How does a small protein grip a surface where charged side chains, greasy patches and backbone groups lie side by side? That was the problem posed by this site on a GNAT family N-acetyltransferase from Flavobacteriia, and the binder was a nanobody. Every structure here was predicted, and every verdict on binding came from computer assessment of those structures, with nothing measured.

The target sequence: MKVPTKGTAYADKELNNMYQAYSVPRSKYFVVEFGDQILGGAGIMPLNREAENICELQKMYLHPKARGKGVGSNLLKLCLSFARENNFSLCYLETMPYMLDAQELYRKNGFVYINKPMGDTGHYSCSVWMTKEL

The starting nanobody: QVQLVESGGGLVQPGRSLRLSCAASGYTVGDHYMAWYRQAPGKQRELVASISKRGIIDYADSVKGRFTISRDNGKNTVYLQMNSLKPEDTAVYYCNVRAYNYWGQGTQVTVSS

The predicted pose of the binder on its target:
């Protein structure tokens, strides 16, 4: 599933794919709306549907127009609240080394770095992994 | 340094009980998602039981009603009480702090007549 490139809004096809992807139990994608455009979002998905009570924070994206007003922090807190309400015990994420602002946001919200990925998430191009106890 | 030491494994007859212990140092078990996994020869490591920092407990279906996970924060130790043991419970059992990818060395449990 794709997220928009920097500086673009979600297209209708991307939104429909998100709706279909997050139709499984204990999953949800939150979006950021500015007028009639979806300019960002983030989602919670079970990391492994049949095993541990671990979720993954996925597809975190904010268009530049949506930045700088605490929107990223609020979006993350909504995801984490959803995760707690759905009895997940641990939240996992993958990101890129150059995503420094995102990593700072995660650290400030109690995520810690780990030295290897958890499970097979299909995001094997990422090389930064973090977790938060819920 | 963070360390996890499992103990309590052994050879027992079917229907008997064992209590596994996972003593931790370098961090507080009550602040973390702690889990027991097991790995039988030729099989993948599988989750057996877990307890979150909020005390949410989960079990694999194969052990529900027979195994009980608990922790003692005063002793910084997580336990796995294993009752009504079966030959299919034979495995190396590992204690784990999932958030930091910390594993113990494992303790062998063999259930055999």
């Amino acid at each position: 599933m794709k997220v928009p490139t920097k500086g673009t809004a979600y297209a209708d096809k991307e939104l429909n794919n998100m709706y279909q992807a997050y139709s499984v139990p204990r999953s949800k994608y939150f979006v950021v709306e500015f007028g009639d455009q979806i300019l960002g979002g983030a989602g919670i998905m079970p990391l492994n549907r049949e095993a541990e009570n671990i979720c993954e924070l996925q597809k975190m994206y904010l268009h530049p127009k949506a930045r700088g007003k605490g929107v990223g922090s609020n979006l993350l807190k909504l995801c984490l609240s959803f995760a707690r309400e759905n009895n997940f015990s641990l939240c996992y994420l993958e990101t890129m080394p150059y995503m420094l602002d995102a990593q700072e946001l995660y650290r400030k919200n109690g995520f810690v770095y780990i030295n290897k990925p958890m499970g097979d998430t299909g995001h094997y191009s990422c090389s930064v992994w973090m977790t938060k106890e819920l | 340094q963070v360390q996890l030491v499992e103990s309590g494994g052994g050879l027992v007859q079917p229907g008997r009980s064992l209590r596994l212990s996972c003593a931790a140092s370098g961090y507080t078990v009550g602040d973390h998602y702690m889990a027991w996994y097991r790995q039988a020869p030729g099989k993948q490591r599988e989750l057996v039981a877990s307890i979150s920092k909020r005390g949410i407990i989960d079990y694999a279906d194969s052990v529900k009603g027979r195994f009980t996970i608990s922790r003692d924060n005063g002793k910084n130790t997580v336990y796995l009480q294993m009752n009504s043991l079966k030959p299919e419970d034979t495995a190396v059992y590992y204690c784990n702090v999932r958030a930091y990818n910390y594993w113990g060395q494992g303790t062998q449990v063999t259930v055999s007549s």

Numbering ran sequentially along each chain, with no antibody scheme. All swaps were in the binder, each pair made on the running best, which at first was the starting nanobody.

## Design 1: S52T and K53Y

We began in CDR2, where Ser52 rested against the target's Ser89 and Lys53 against its Glu133. Together, S52T and K53Y probably impaired binding severely. No reliable complex emerged, so there were no new contacts to read. Threonine's branch may have crowded Ser89, or removing a positive charge beside a glutamate may have been costly.

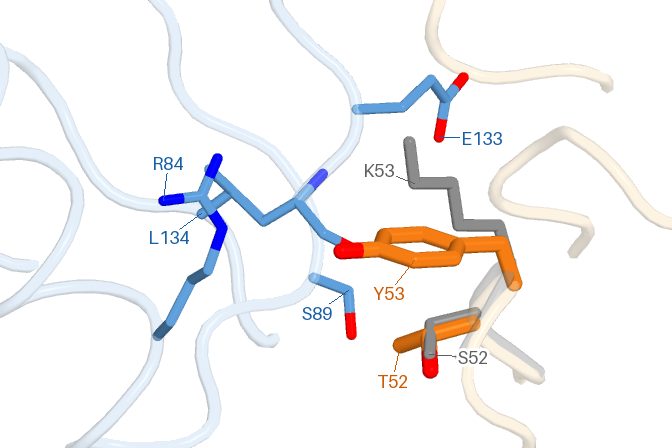
K53Y and S52T near the target's Ser89 and Glu133, with old side chains gray, new ones orange and target residues blue. Dashes in these pictures mark polar contacts in a single prediction; the text counts only contacts that most of the models share.

## Design 2: I56R and Y100G

Ile56 in CDR2 lay against the target's Asn87, and Tyr100 in CDR3 against its Val112. The I56R and Y100G change hurt predicted binding badly, leaving the nanobody's placement uncertain. Arginine may have been too long for that spot, or glycine may have loosened CDR3.

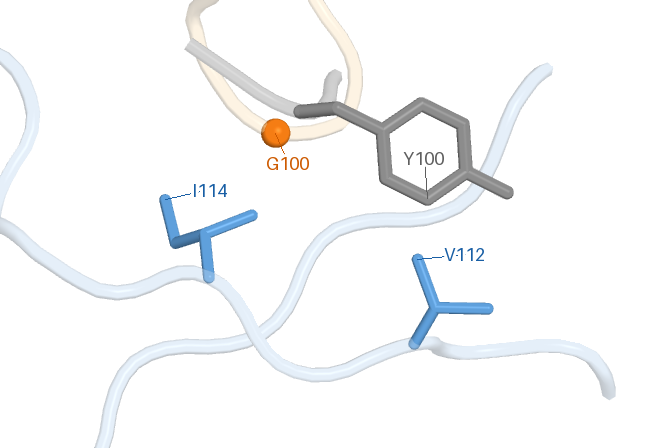
Y100G with the target's Val112 and Ile114.

## Design 3: H32Y and D58S

His32 in CDR1 touched and hydrogen-bonded to the target's Glu133, while Asp58 in CDR2 hydrogen-bonded to its Asn53. For H32Y with D58S, the computed result was a gain, and this became the running best.

Tyr32 leaned on Glu133 without the hydrogen bond, and Ser58 bonded to the backbone of the target's Ala51. The binder's Tyr100 picked up Ile114, while its Tyr33 lost Ile54. Shedding a negative charge near a glutamate-rich loop may have helped, though neither swap was tested alone.

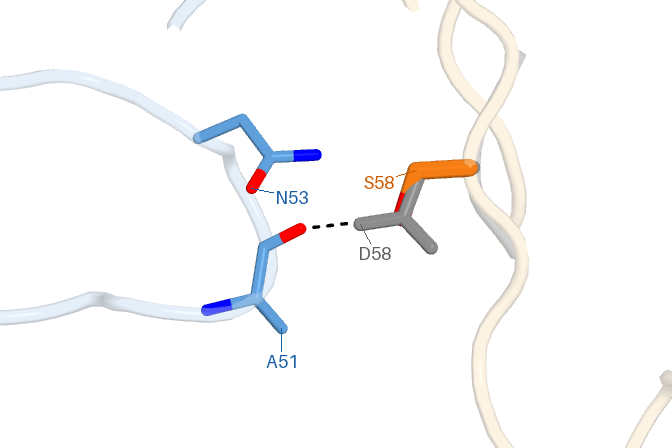
D58S with the target's Ala51 and Asn53.

## Design 4: R54V and Y100K

Arg54 in CDR2 lay along the target's Arg84 and Leu134, hydrogen-bonding to the backbones of Phe88 and Leu134. Tyr100 covered the target's Val112 and Ile114. With R54V and Y100K, predicted affinity declined steeply, and no convincing pose remained. Valine could not supply arginine's side-chain hydrogen bonds, and lysine brought charge to a greasy patch, so either could have been responsible.

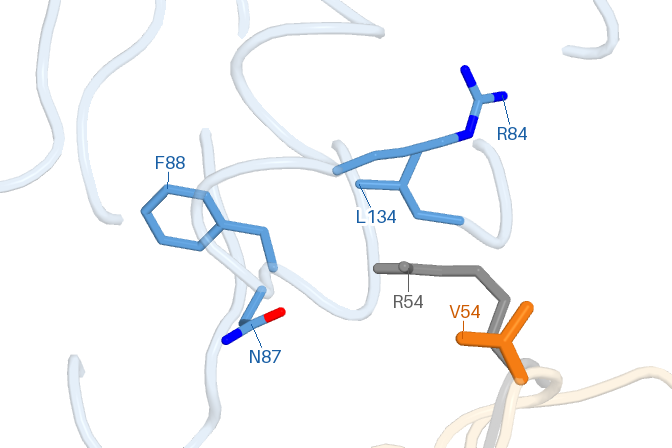
R54V with the target's Arg84, Phe88 and Leu134.

## Design 5: Y32N and R98Y

Tyr32 rested on the target's Glu133. Arg98 in CDR3 formed a salt bridge with its Glu52 and lay across Ile54 and Met118. The Y32N and R98Y variant was predicted to bind far less tightly than the running best, with no dependable complex. Losing the salt bridge was a plausible cause, although asparagine also offered less surface than the ring it replaced.

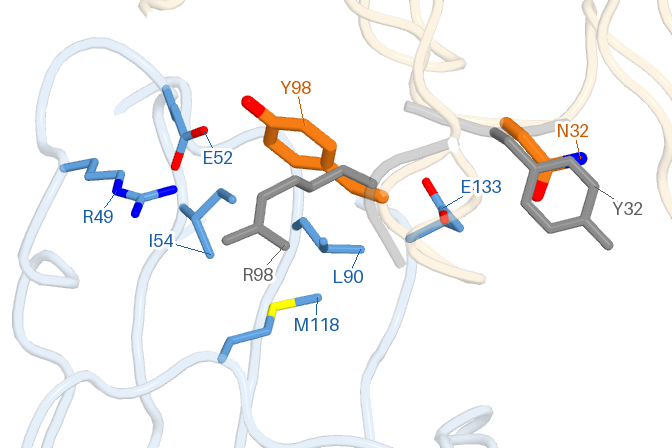
R98Y and Y32N with the target's Glu52, Ile54, Met118 and Glu133.

## Design 6: Y33L and N101K

Tyr33 in CDR1 touched the target's Glu52 and Ser89, hydrogen-bonded to the Glu52 backbone, and used its own backbone to bond with Glu133. Asn101 in CDR3 only grazed the target's Lys116. After Y33L and N101K, the complex was expected to form much less readily, and its geometry was unresolved. Leucine lacked both ring and hydroxyl, and the new lysine may have repelled Lys116.

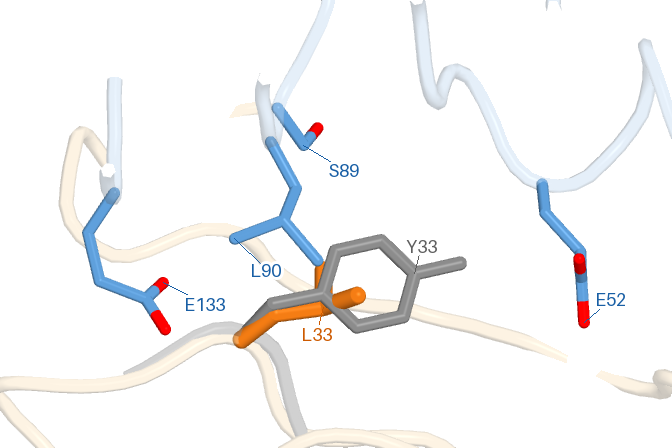
Y33L with the target's Glu52, Ser89, Leu90 and Glu133.

## Design 7: Y33F and S58D

Here Y33F removed the hydroxyl from the ring lying on the target's Glu52 and Ser89, and S58D restored aspartate where serine had bonded to the Ala51 backbone. The pair probably impaired binding greatly, and no trustworthy pose was found. Because aspartate had been tolerated at the start, suspicion fell on the missing hydroxyl and its bond to the Glu52 backbone.

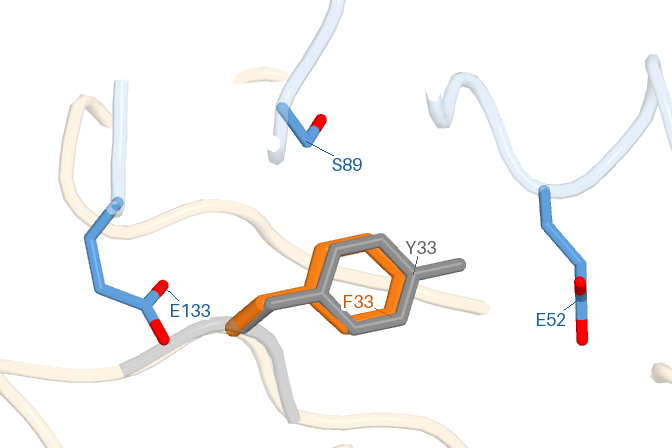
Y33F with the target's Glu52, Ser89 and Glu133.

## Design 8: Y100L and N101Q

In CDR3, Tyr100 sat on the target's Val112 and Ile114, while Asn101 scarcely reached Lys116. The Y100L and N101Q change helped predicted binding and was carried forward.

Leu100 made no lasting contact, and the binder's Ala99 lost its touch on Leu90. But Gln101 settled against the target's Ile114 and Lys116 and hydrogen-bonded to the backbones of Asn115 and Lys116. One extra methylene apparently brought the amide within reach, although leucine's share of the gain was unknown.

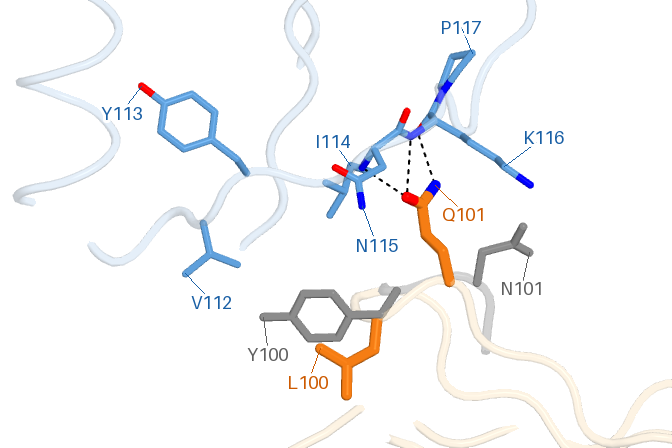
N101Q and Y100L with the target's Val112, Ile114, Asn115 and Lys116.

## Design 9: S58I and Y59F

Ser58 touched the target's Ala51 and bonded to its backbone, while neighbouring Tyr59 just brushed it. For S58I with Y59F, the predicted result was parity with the running best, which stayed in place.

Ile58 lay against the target's Asn53, and Phe59 had no persistent partner. The binder's Ile56 gained contact with Asn87, while its Tyr33 lost packing on Glu52. New packing may have offset the lost hydrogen bond.

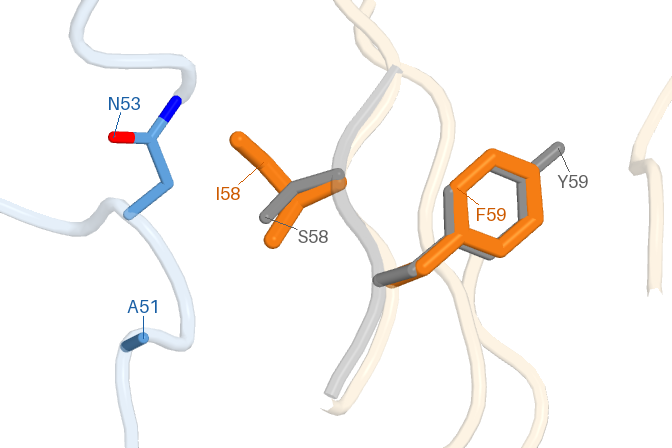
S58I and Y59F with the target's Ala51 and Asn53.

## Design 10: R54Q and R98M

Arg54 bonded to the target backbone at Phe88 and Leu134, and Arg98 paired with its Glu52. With R54Q and R98M, computed affinity fell sharply, and the binder found no clear position. Glutamine kept hydrogen-bond donors but had less reach, while methionine could pack but could not form a salt bridge. Both losses may have mattered.

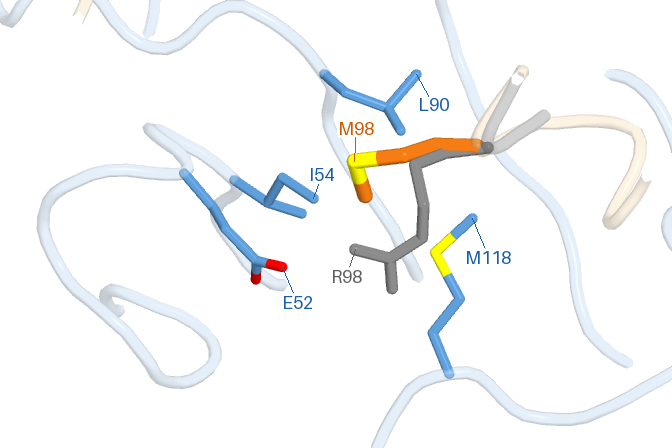
R98M with the target's Glu52, Ile54, Leu90 and Met118.

## Design 11: Y33N and S52L

Tyr33 now touched the target's Glu52, Ile54 and Ser89, keeping both hydrogen bonds, and Ser52 also touched Ser89. The Y33N and S52L variant was modelled as binding much more weakly than the running best, without a credible pose. Asparagine was probably too short to stand in for tyrosine, and leucine may have been too bulky beside Ser89.

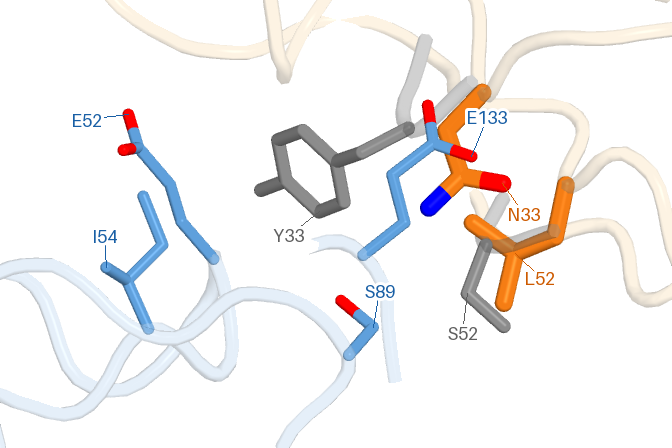
Y33N and S52L with the target's Glu52, Ile54, Ser89 and Glu133.

## Design 12: D31F and Y59L

Asp31 in CDR1 only skimmed the target's Glu133, as Tyr59 did its Ala51. Given D31F and Y59L, the complex was predicted to form far less readily, and no firm pose appeared. Such slight contacts did not explain the loss; a change in the binder's own loop shape was one possibility.

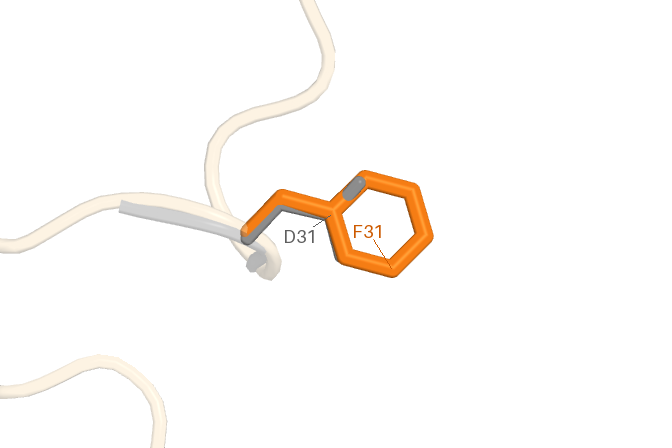
D31F, with no target residue close enough to be drawn.

## Design 13: I56N and Q101N

Ile56 lightly touched the target's Asn87 and Ser89, while Gln101 held its Ile114, Asn115 and Lys116. I56N with Q101N probably weakened binding a great deal.

Asn56 merely brushed Ser89, and Asn101 grazed Asn115 and Lys116 without the backbone hydrogen bonds. The binder's Arg54 also lost its bond to Phe88 and sat close to the like-charged Arg84. This supported the idea that glutamine's length mattered, though the disturbance in CDR2 could have contributed.

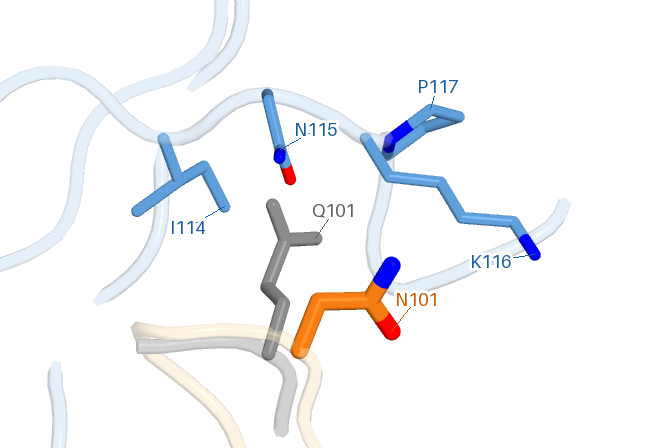
Q101N with the target's Ile114, Asn115 and Lys116.

## Design 14: Y32E and Y33F

Tyr32 leaned on the target's Glu133, and Tyr33 bonded to its Glu52 backbone. The Y32E and Y33F change hurt computed binding heavily, and the pose became uncertain. A glutamate beside Glu133 invited repulsion, and phenylalanine again lacked the hydroxyl, so there were two reasonable suspects.

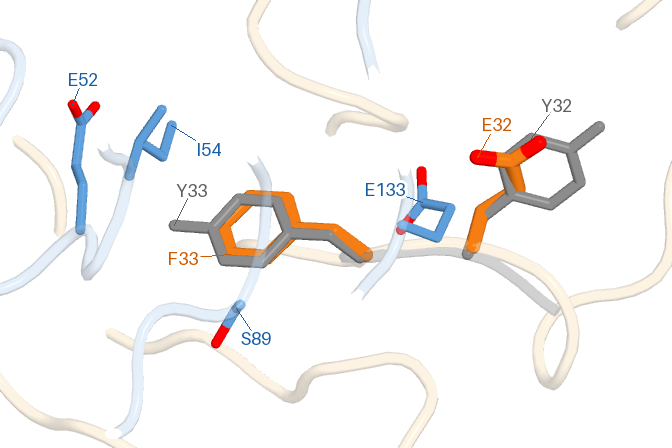
Y33F and Y32E with the target's Glu52, Ile54, Ser89 and Glu133.

## Design 15: Y33E and S52I

Tyr33 and Ser52 both touched the target's Ser89, with the tyrosine extending to Glu52 and Ile54. For Y33E with S52I, the prediction was a large loss relative to the running best, with no settled complex. Glutamate put negative charge between the target's Glu52 and Glu133, and isoleucine added a branch where room may have been scarce.

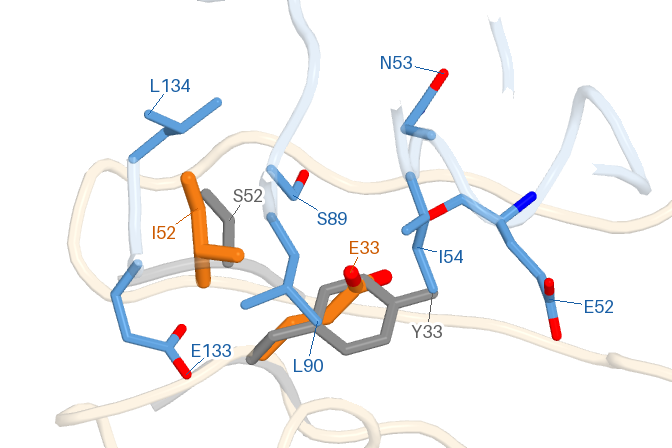
Y33E and S52I with the target's Glu52, Ile54, Ser89 and Glu133.

## Design 16: S52G and Y59F

Ser52 sat against the target's Ser89, and Tyr59 made glancing contact with its Ala51. With S52G and Y59F, predicted affinity improved, giving a new running best.

Gly52 hardly touched Ser89, and Phe59 had no steady contact. However, the binder's Tyr33 gained packing on Leu90, and its Ile56 on Asn87. Removing a side chain may have let the neighbours settle closer, consistent with the losses whenever position 52 grew. Yet Ile56 had made the same gain in the earlier Y59F design, so glycine could not take sole credit.

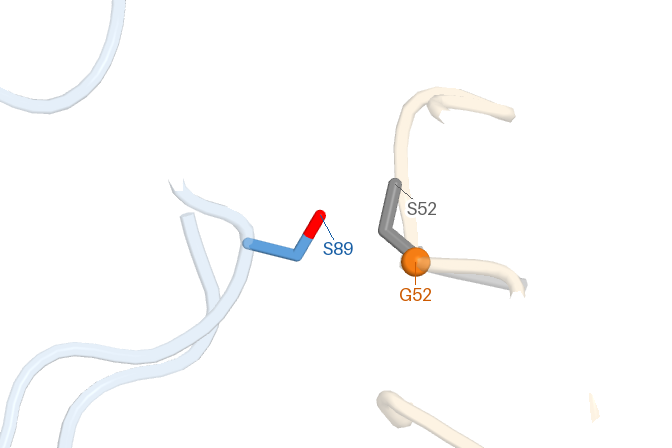
S52G with the target's Ser89.

## Design 17: R54L and Q101E

Arg54 still bonded to the target backbone at Phe88 and Leu134, despite lying near Arg84, and Gln101 bonded to the backbone at Asn115 and Lys116. The R54L and Q101E variant was expected to bind far less tightly than the running best, and gave no reliable pose. Relieving the charge repulsion was apparently not enough: neither leucine nor a charged glutamate could donate side-chain hydrogen bonds to backbone carbonyls.

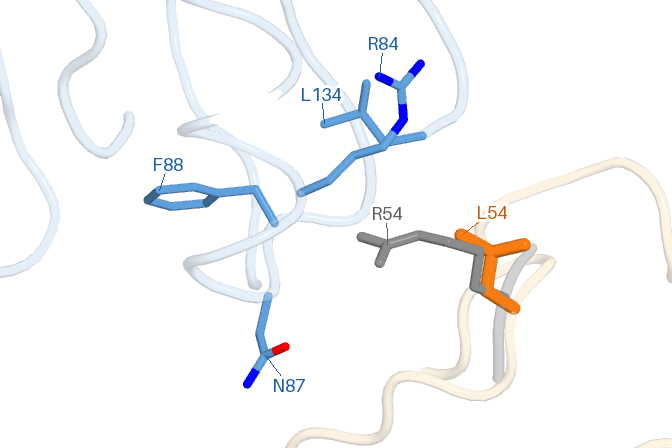
R54L with the target's Arg84, Phe88 and Leu134.

## What this target wanted

The best overall was design 16, carrying H32Y, S52G, D58S, Y59F, Y100L and N101Q. Its interface was confidently modelled, and its predicted binding was far better than at the start.

The final sequence: QVQLVESGGGLVQPGRSLRLSCAASGYTVGDYYMAWYRQAPGKQRELVASIGKRGIISFADSVKGRFTISRDNGKNTVYLQMNSLKPEDTAVYYCNVRALQYWGQGTQVTVSS

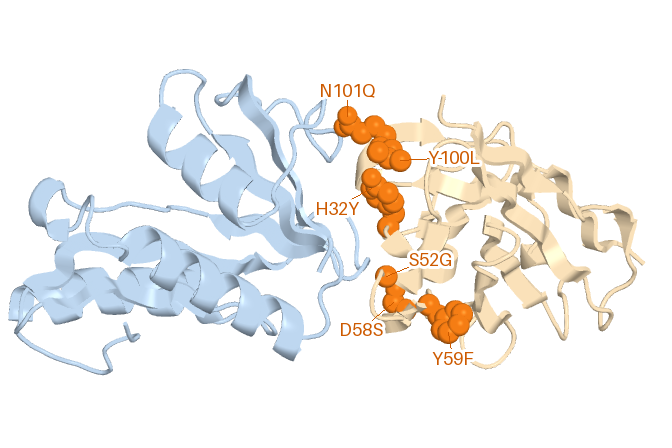
The whole final complex, with the target pale blue, the binder pale orange and side chains that differ from the start as orange spheres.

The predictions favored long side chains that could both pack and hydrogen-bond. The binder's Tyr33 covered the target's Glu52, Ile54, Ser89 and Leu90. Arg54 reached the target backbone at Phe88 and Leu134, and Gln101 reached it at Asn115 and Lys116. The target's Glu52 was held by a salt bridge from Arg98, a hydrogen bond from framework Tyr37 and packing from Leu47. Around these, the binder's Tyr32 and Lys53 rested on Glu133, and its Ile56 on Asn87.

The models also favored a tiny residue at binder position 52, and accepted serine or isoleucine at 58, phenylalanine at 59 and leucine at 100. They argued against bulk at 52, acidic residues at 32 or 33, a shorter or charged residue at 101, and any of the replacements tried for Tyr33, Arg54 or Arg98. Since every swap came with a partner, these preferences remained inferences from computed pairs.